# Side-chain changes in a minibinder against ThiS

The target was the sulfur carrier protein ThiS from Staphylococcus.

Target sequence: MVNTKEVSLMNLNINGDAFEIDRLMTIAELIECLEIEGKRIAIELNGQVIKRSLWPTYTLSDNDQIEILEFVGGG

Starting binder sequence: ETEEEREERFEILIGEIIKYAEELGLYEDAEEVREMLMEMSKEELSEFFGKVLEKADENGDDYEDELLELFAAFFIIRKAKQ

Backbone model:
Amino acid sequence: MVNTKEVSLMNLNINGDAFEIDRLMTIAELIECLEIEGKRIAIELNGQVIKRSLWPTYTLSDNDQIEILEFVGGG
Amino acid sequence: ETEEEREERFEILIGEIIKYAEELGLYEDAEEVREMLMEMSKEELSEFFGKVLEKADENGDDYEDELLELFAAFFIIRKAKQ
């Protein structure tokens, strides 16, 4: 039998794709989860750019619409 | 915000992007950069903006976060205009 004793599912939309998380996360924690912390990125949340300085304290909400903008330099 | 206010913000963002590109020595022609900003795909602009960021880093400039915010704001407004 497989059972999760406490499940708190939040659904995010990241770059148009559904993404489920099982707890509250900050933007910084999401970026770590996605393994993109070393990339040159910007975060648009629900139509607004969120400053990098706010990422460690900005808590994601259910149904947040996130665009991850990556800038790839050098050819 | 009104359509006029959005257009004014868009022009300010374009001007700032052009200024950074010129200061970093990437382009000499502001009209060429403006045309790129208006006509290139999101993917092509991502590569252009990446070059701006890379050049700033090579020069030791400490405004990467500023540039990232600027480029993201530009994309948001350009998307809304299309």

All structures and effects on binding reported here were computed predictions, not measurements.

## Helices 3 and 4 around target R40 and F71

The first candidate carried the binder mutations E47Y, G50I and L68F, and was predicted to bind far less tightly than the starting design, which remained the reference. On helix 3, E47 had grazed target V72 and G73, while G50 lay at the edge of contact with target R40 and F71 to G73. On helix 4, L68 had rested against target I41 and F71. The candidate could not be placed reliably on the target. All three mutations added bulk, so crowding was a plausible cause, although none could be singled out.

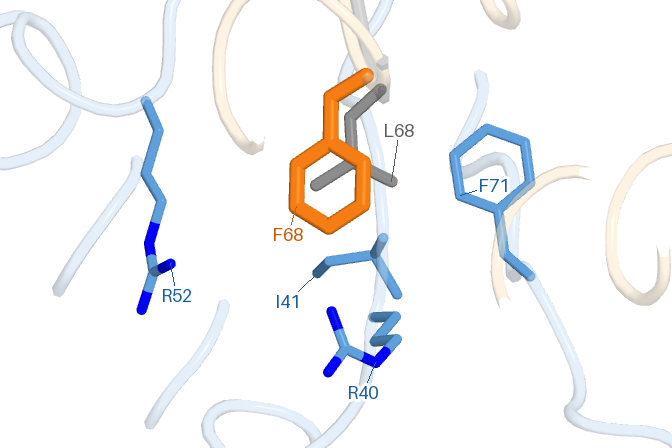
Binder mutation L68F with target R40, I41, R52 and F71, showing the old side chain in gray, the new one in orange and target residues in blue. Dashes in these pictures mark polar contacts in a single prediction; a bond that most other predictions lack is treated as absent in the text.

With E47D and E64L, the binder's modelled hold on the target was weaker, and the reference was kept. The shorter D47 retained only a marginal contact with target G73. Binder E64 had lain against target R40 and formed a salt bridge with it, whereas L64 found no lasting partner. Leucine cannot pair with the charge of an arginine, which made the lost bridge the likelier explanation.

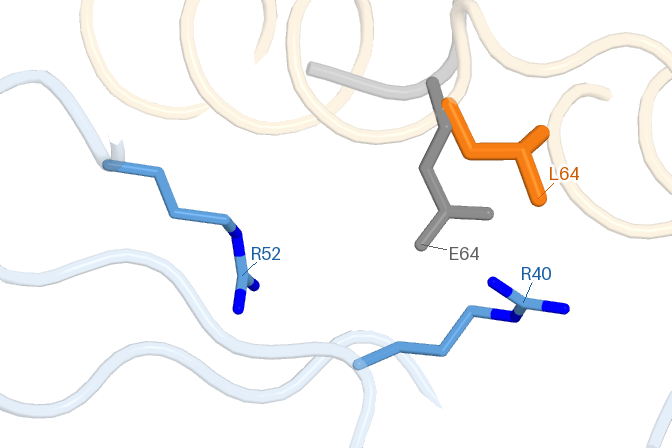
Binder mutation E64L with target R40 and R52.

In terms of predicted binding, K42R with S46G was a step backward and was set aside. Binder K42 had only brushed target E67 and L69, but S46 had formed a hydrogen bond to the backbone of target E70. No dependable arrangement of the complex emerged for the candidate. Glycine lacks the serine hydroxyl and tends to loosen helices, and either effect could have contributed.

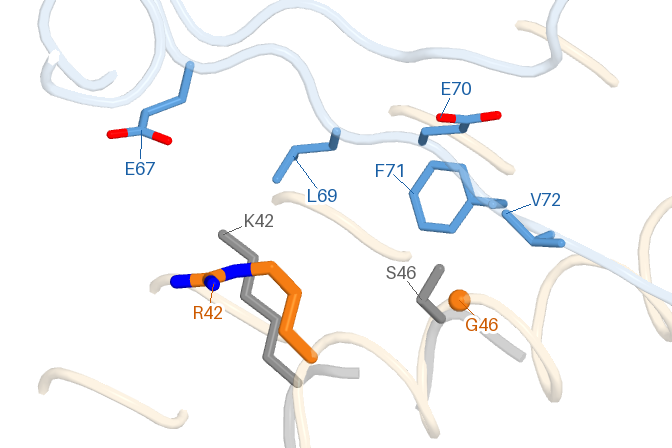
Binder mutations K42R and S46G, overlaid on the earlier design's pose, with target E67, L69, E70, F71 and V72.

The combination of L53R and F75L was expected to make binding much weaker, so the reference stood. Binder L53 had contacted target R40 and F71, and binder F75 had met the same aromatic ring from helix 4. The candidate's position on the target was uncertain. An arginine at position 53 would have put a positive charge beside target R40 and disturbed a nonpolar contact, though its effect was not separated from that of F75L.

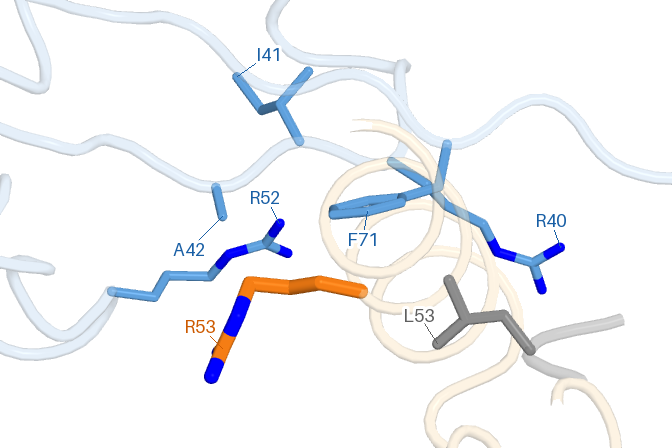
Binder mutation L53R, overlaid on the earlier design's pose, with target R40, I41, A42, R52 and F71.

With G50T and E69N, predicted engagement with the target faded sharply, and neither mutation was retained. Binder G50 had sat close to the target's F71 to G73 stretch, and E69 had made glancing contacts with target V49 and K51. Again, no trustworthy pose was obtained. Both larger residues tried at position 50 had appeared in much poorer candidates, suggesting that the target loop needed the room left by glycine, although each came with other mutations.

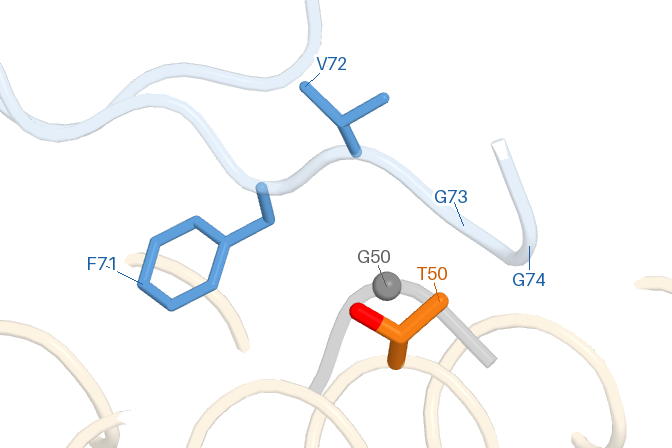
Binder mutation G50T with target F71, V72, G73 and G74.

## Helix 4 along target A42 to K51, and its helix 3 neighbours

The computed effect of E54D, L68I and E69Y was to improve binding, and this candidate became the reference. Binder E54 had made only faint contacts, whereas D54 formed a salt bridge with target R40 and a hydrogen bond to the backbone of target G74. The branched I68 kept the contact with target F71 and exchanged target I41 for A42. Y69 settled against target V49 and K51, which glutamate had scarcely reached; an aromatic ring suits both a valine and the aliphatic stem of a lysine.

Elsewhere, binder S46 gained a backbone-to-backbone hydrogen bond with target V72, and binder K79 gained a salt bridge with target E44. The improvement could not be assigned to any one mutation.

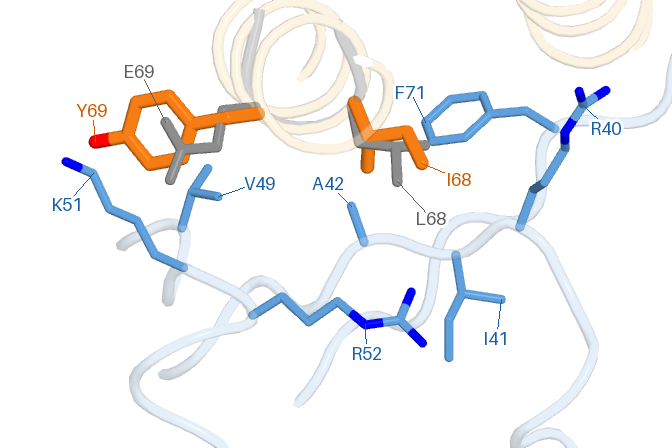
Binder mutations L68I and E69Y with target R40, I41, A42, V49, K51, R52 and F71.

The candidate adding I76V and K79R was predicted to bind more tightly than the reference, and both mutations were carried forward. Binder I76 had touched target E44 and Q48, while the smaller V76 kept only E44. R79 preserved the salt bridge to target E44, and binder I68 gained contact with target R40. Arginine can offer a carboxylate two hydrogen bonds at once, which may have made it the better partner.

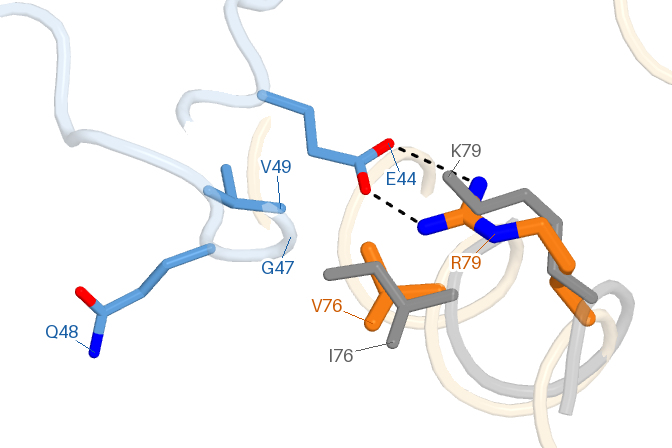
Binder mutations I76V and K79R with target E44, G47, Q48 and V49.

With S46A, I68F and R79H, the binder's computed hold was far weaker, and the candidate was dropped. In the reference, S46 had bonded to the backbone of target E70 and V72, I68 had nestled among target R40, A42 and F71, and R79 had paired with target E44. The candidate had no well-defined pose. Alanine removed a hydroxyl, and histidine is shorter than arginine and mostly uncharged. Phenylalanine at position 68 had now accompanied two large losses, consistent with limited space there.

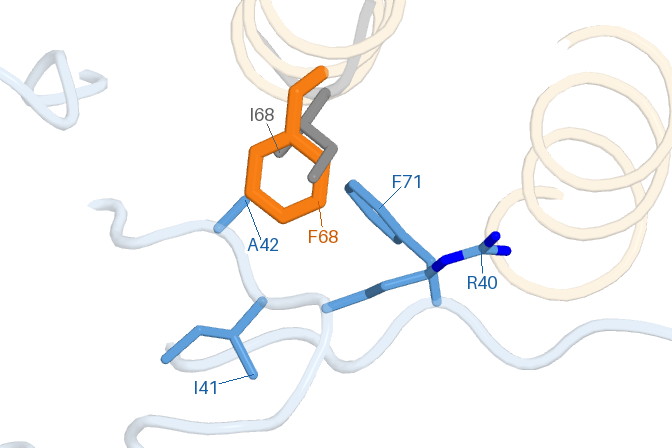
Binder mutation I68F with target R40, I41, A42 and F71.

## Target F71 and the surrounding surface

For predicted binding, L53F with R79V was a large step backward, leaving the reference unchanged. F53 still touched target R40 but lost the contact that leucine had made with target F71. V79, short and neutral, could not replace the salt bridge to target E44. Binder S46 also lost its hydrogen bonds to the target, and binder E64 lost its bridge to target R40. New contacts from binder A72 to target F71 and from binder V76 to target V49 evidently did not compensate.

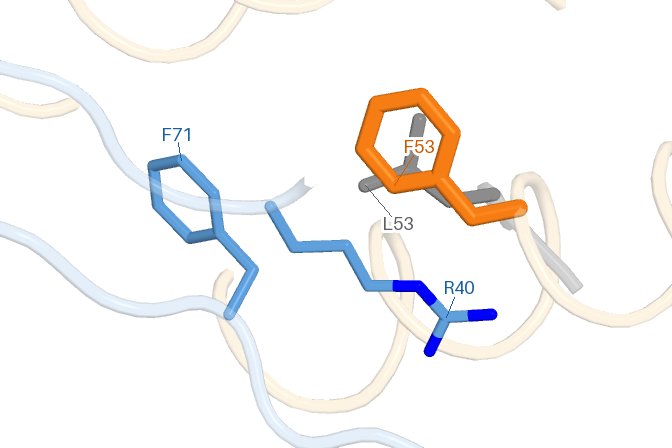
Binder mutation L53F with target R40 and F71.

There was reason to expect that D57E with F75L made binding stronger, and this candidate became the reference. The longer E57 maintained the salt bridge to target R40, and binder E64 now also lay against that arginine. L75 stayed on target F71 but gave up the contact with target L69. An aromatic ring at position 75 was thus dispensable in this setting, which pointed toward L53R as the main liability in the earlier candidate containing F75L.

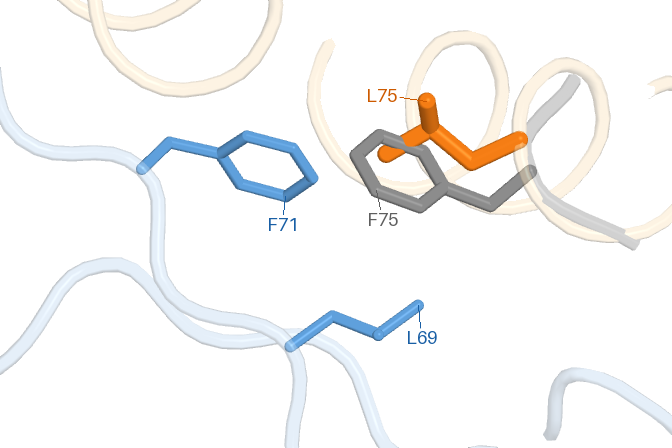
Binder mutation F75L with target L69 and F71.

With L45A and A73R, modelled engagement intensified, and both mutations entered the reference. Binder L45 had made no persistent target contact, and A45 only grazed target F71. R73 lay against target V49, presumably through its aliphatic stem, where alanine had hardly reached. Binder S46 added a hydrogen bond to the backbone of target V72, and binder L75 picked up target L69. The smaller residue at position 45 may have let the surfaces settle closer, but it was not tested alone.

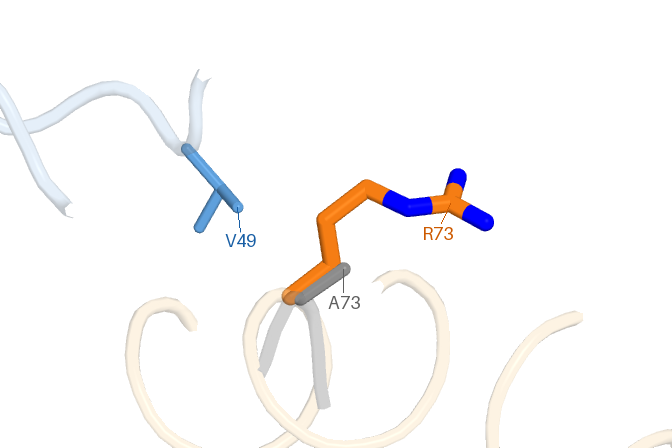
Binder mutation A73R with target V49.

What E47N, D54Y and L75E did to predicted binding was to reduce it greatly, and they were discarded. None of the new side chains held a stable target contact. Position 47 lost its light touch on target G73, position 54 its bonds to target R40 and G74, and position 75 its packing with target L69 and F71. The binder shifted, losing the S46 hydrogen bonds while the backbone of its L24 bonded to target R40. Removing an acid beside the arginine and placing one on a nonpolar patch were both plausible causes.

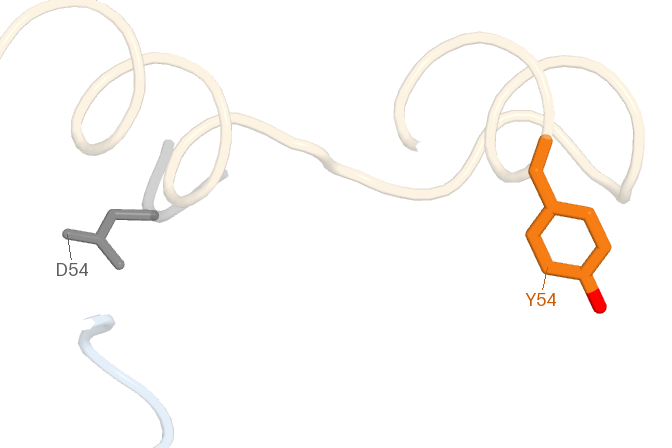
Binder mutation D54Y, with the old binder overlaid on the new pose and no target residue near enough to be drawn.

## Positions outside the contact face

The E35K and K55R candidate was predicted to bind about as tightly as the reference, which was retained. Neither position, on binder helices 2 and 3 respectively, made a sustained target contact before or after mutation. Packing of binder E64 with target R40 and of binder L75 with target L69 lapsed without an evident cost.

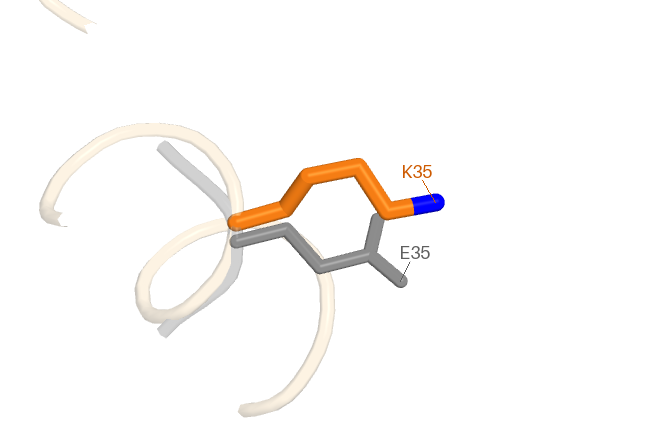
Binder mutation E35K, with no target residue close enough to be shown.

With M36E and D61I, the binder's expected hold on the target was essentially unchanged, and the pair was not adopted. Position 36 on helix 2 and position 61 in a loop stayed out of regular contact with the target, which probably explained why exchanging nonpolar and charged side chains mattered little.

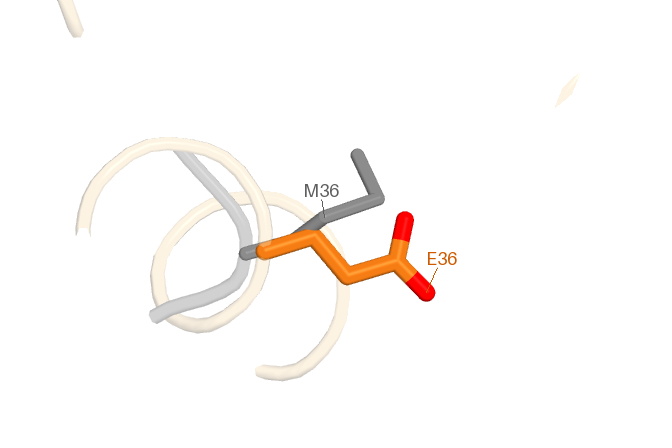
Binder mutation M36E, with no target residue within drawing range.

In terms of computed binding, I14L with E22I was an improvement, and the candidate became the reference. Both positions lay on binder helix 1, and neither the old nor the new residues engaged the target consistently. The contacts did not explain this gain.

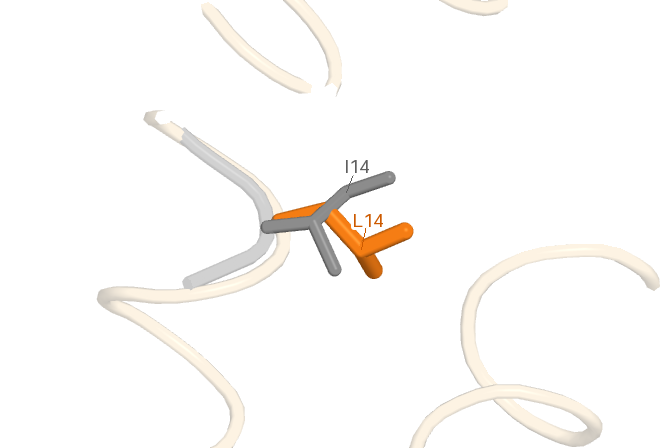
Binder mutation I14L, with no target residue near enough to appear.

## Packing against target V49 and F71

I68L with Y69E was expected to make binding weaker, and the reference was kept. Both mutations restored starting residues. L68 held on to target R40 and F71 but lost A42, while E69 kept target K51 but lost V49. Binder V76 also parted from target V49. Although glutamate might seem a natural neighbour for lysine, the result suggested that nonpolar coverage of target A42 and V49 was worth more.

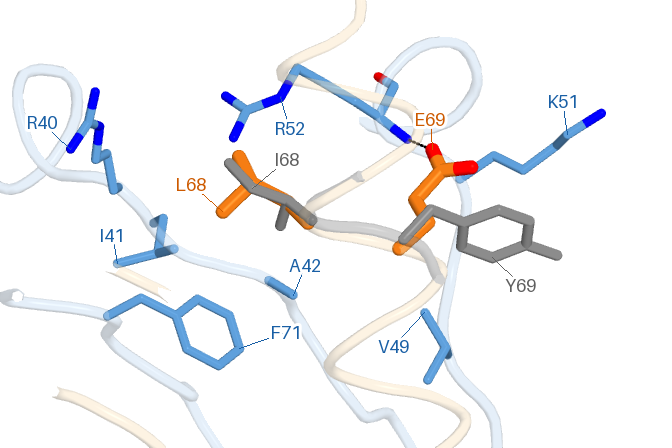
Binder mutations I68L and Y69E with target R40, I41, A42, V49, K51, R52 and F71.

With F49A and V76S, predicted engagement fell steeply, and the candidate was rejected. A49 still reached target F71, but with a much smaller side chain, and binder L53 lost its contact with that ring. S76 formed a hydrogen bond to target E44 in place of valine's packing with target E44 and V49. The new polar bond apparently could not offset the nonpolar surface removed at the two sites.

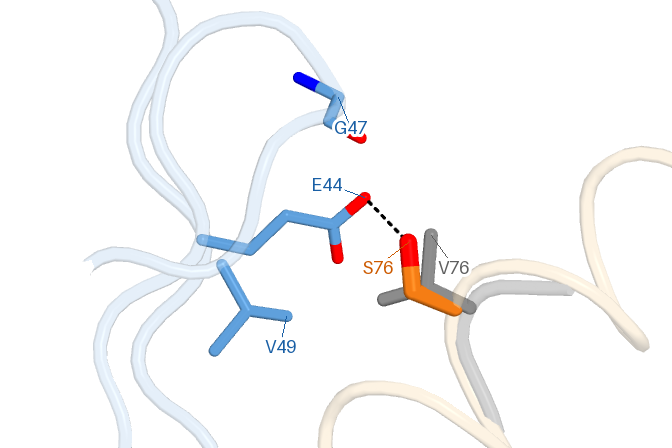
Binder mutation V76S with target E44, G47 and V49.

The modelled effect of binder mutations F49W and F71M was to reduce binding greatly, so the reference stood. Both new side chains still contacted target F71, as the phenylalanines had. Binder E64 lost its packing with target R40 and binder L75 with target L69, but those same losses had been harmless with E35K and K55R. The contacts therefore left the decline unexplained; a poorer fit around the target's ring was one possibility.

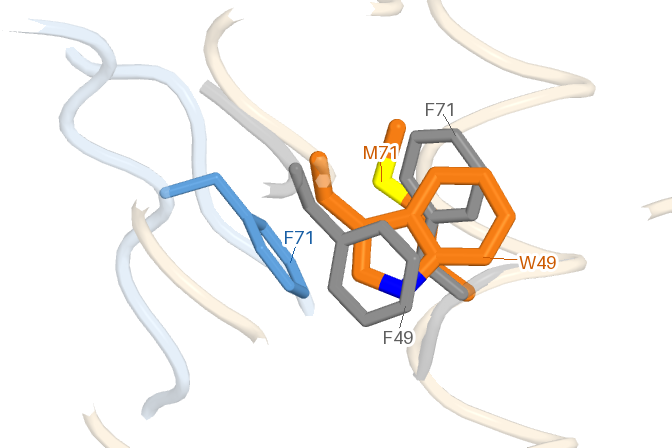
Binder mutations F49W and F71M with target F71.

## The whole interface

The best design overall was the reference established by I14L and E22I, which also carried L45A, E54D, D57E, L68I, E69Y, A73R, F75L, I76V and K79R. It was predicted to bind far better than the starting design, and its interface was modelled with confidence.

Final binder sequence: ETEEEREERFEILLGEIIKYAIELGLYEDAEEVREMLMEMSKEEASEFFGKVLDKAEENGDDYEDELIYLFARFLVIRRAKQ

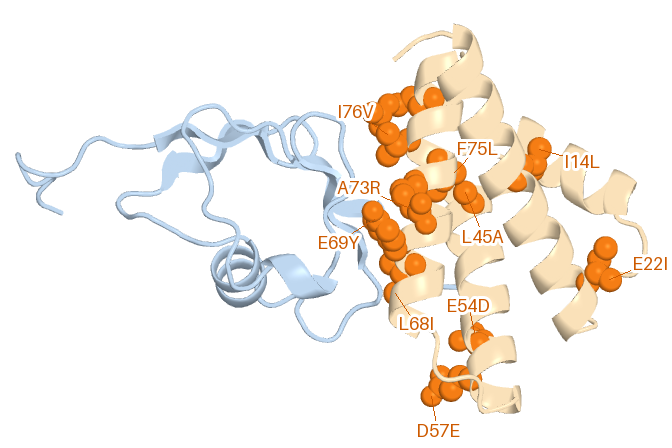
The final complex, with the target in pale blue, the binder in pale orange and the side chains that differ from the start as orange spheres.

The predictions favored a close nonpolar fit around target F71, supplied by binder F49, L53, I68, F71 and L75. Beside this cluster, they favored acids at binder positions 54, 57 and 64 to pair with target R40, and serine at position 46 to bond with the backbone of target E70, V72 and G73. Along helix 4, the preferred design covered target V49 with Y69, A72, R73 and V76, and met target E44 with V76 and the positive charge of R79.

The predictions argued against bulk at binder position 50, phenylalanine at 53 or 68, charge at 53 or 75, and replacement of the phenylalanines at 49 and 71. They also disfavored glutamate at 69, serine at 76, and loss of the hydroxyl at 46 or the charges at 54, 64 and 79. Because every candidate combined mutations, these preferences at individual positions remained inferences.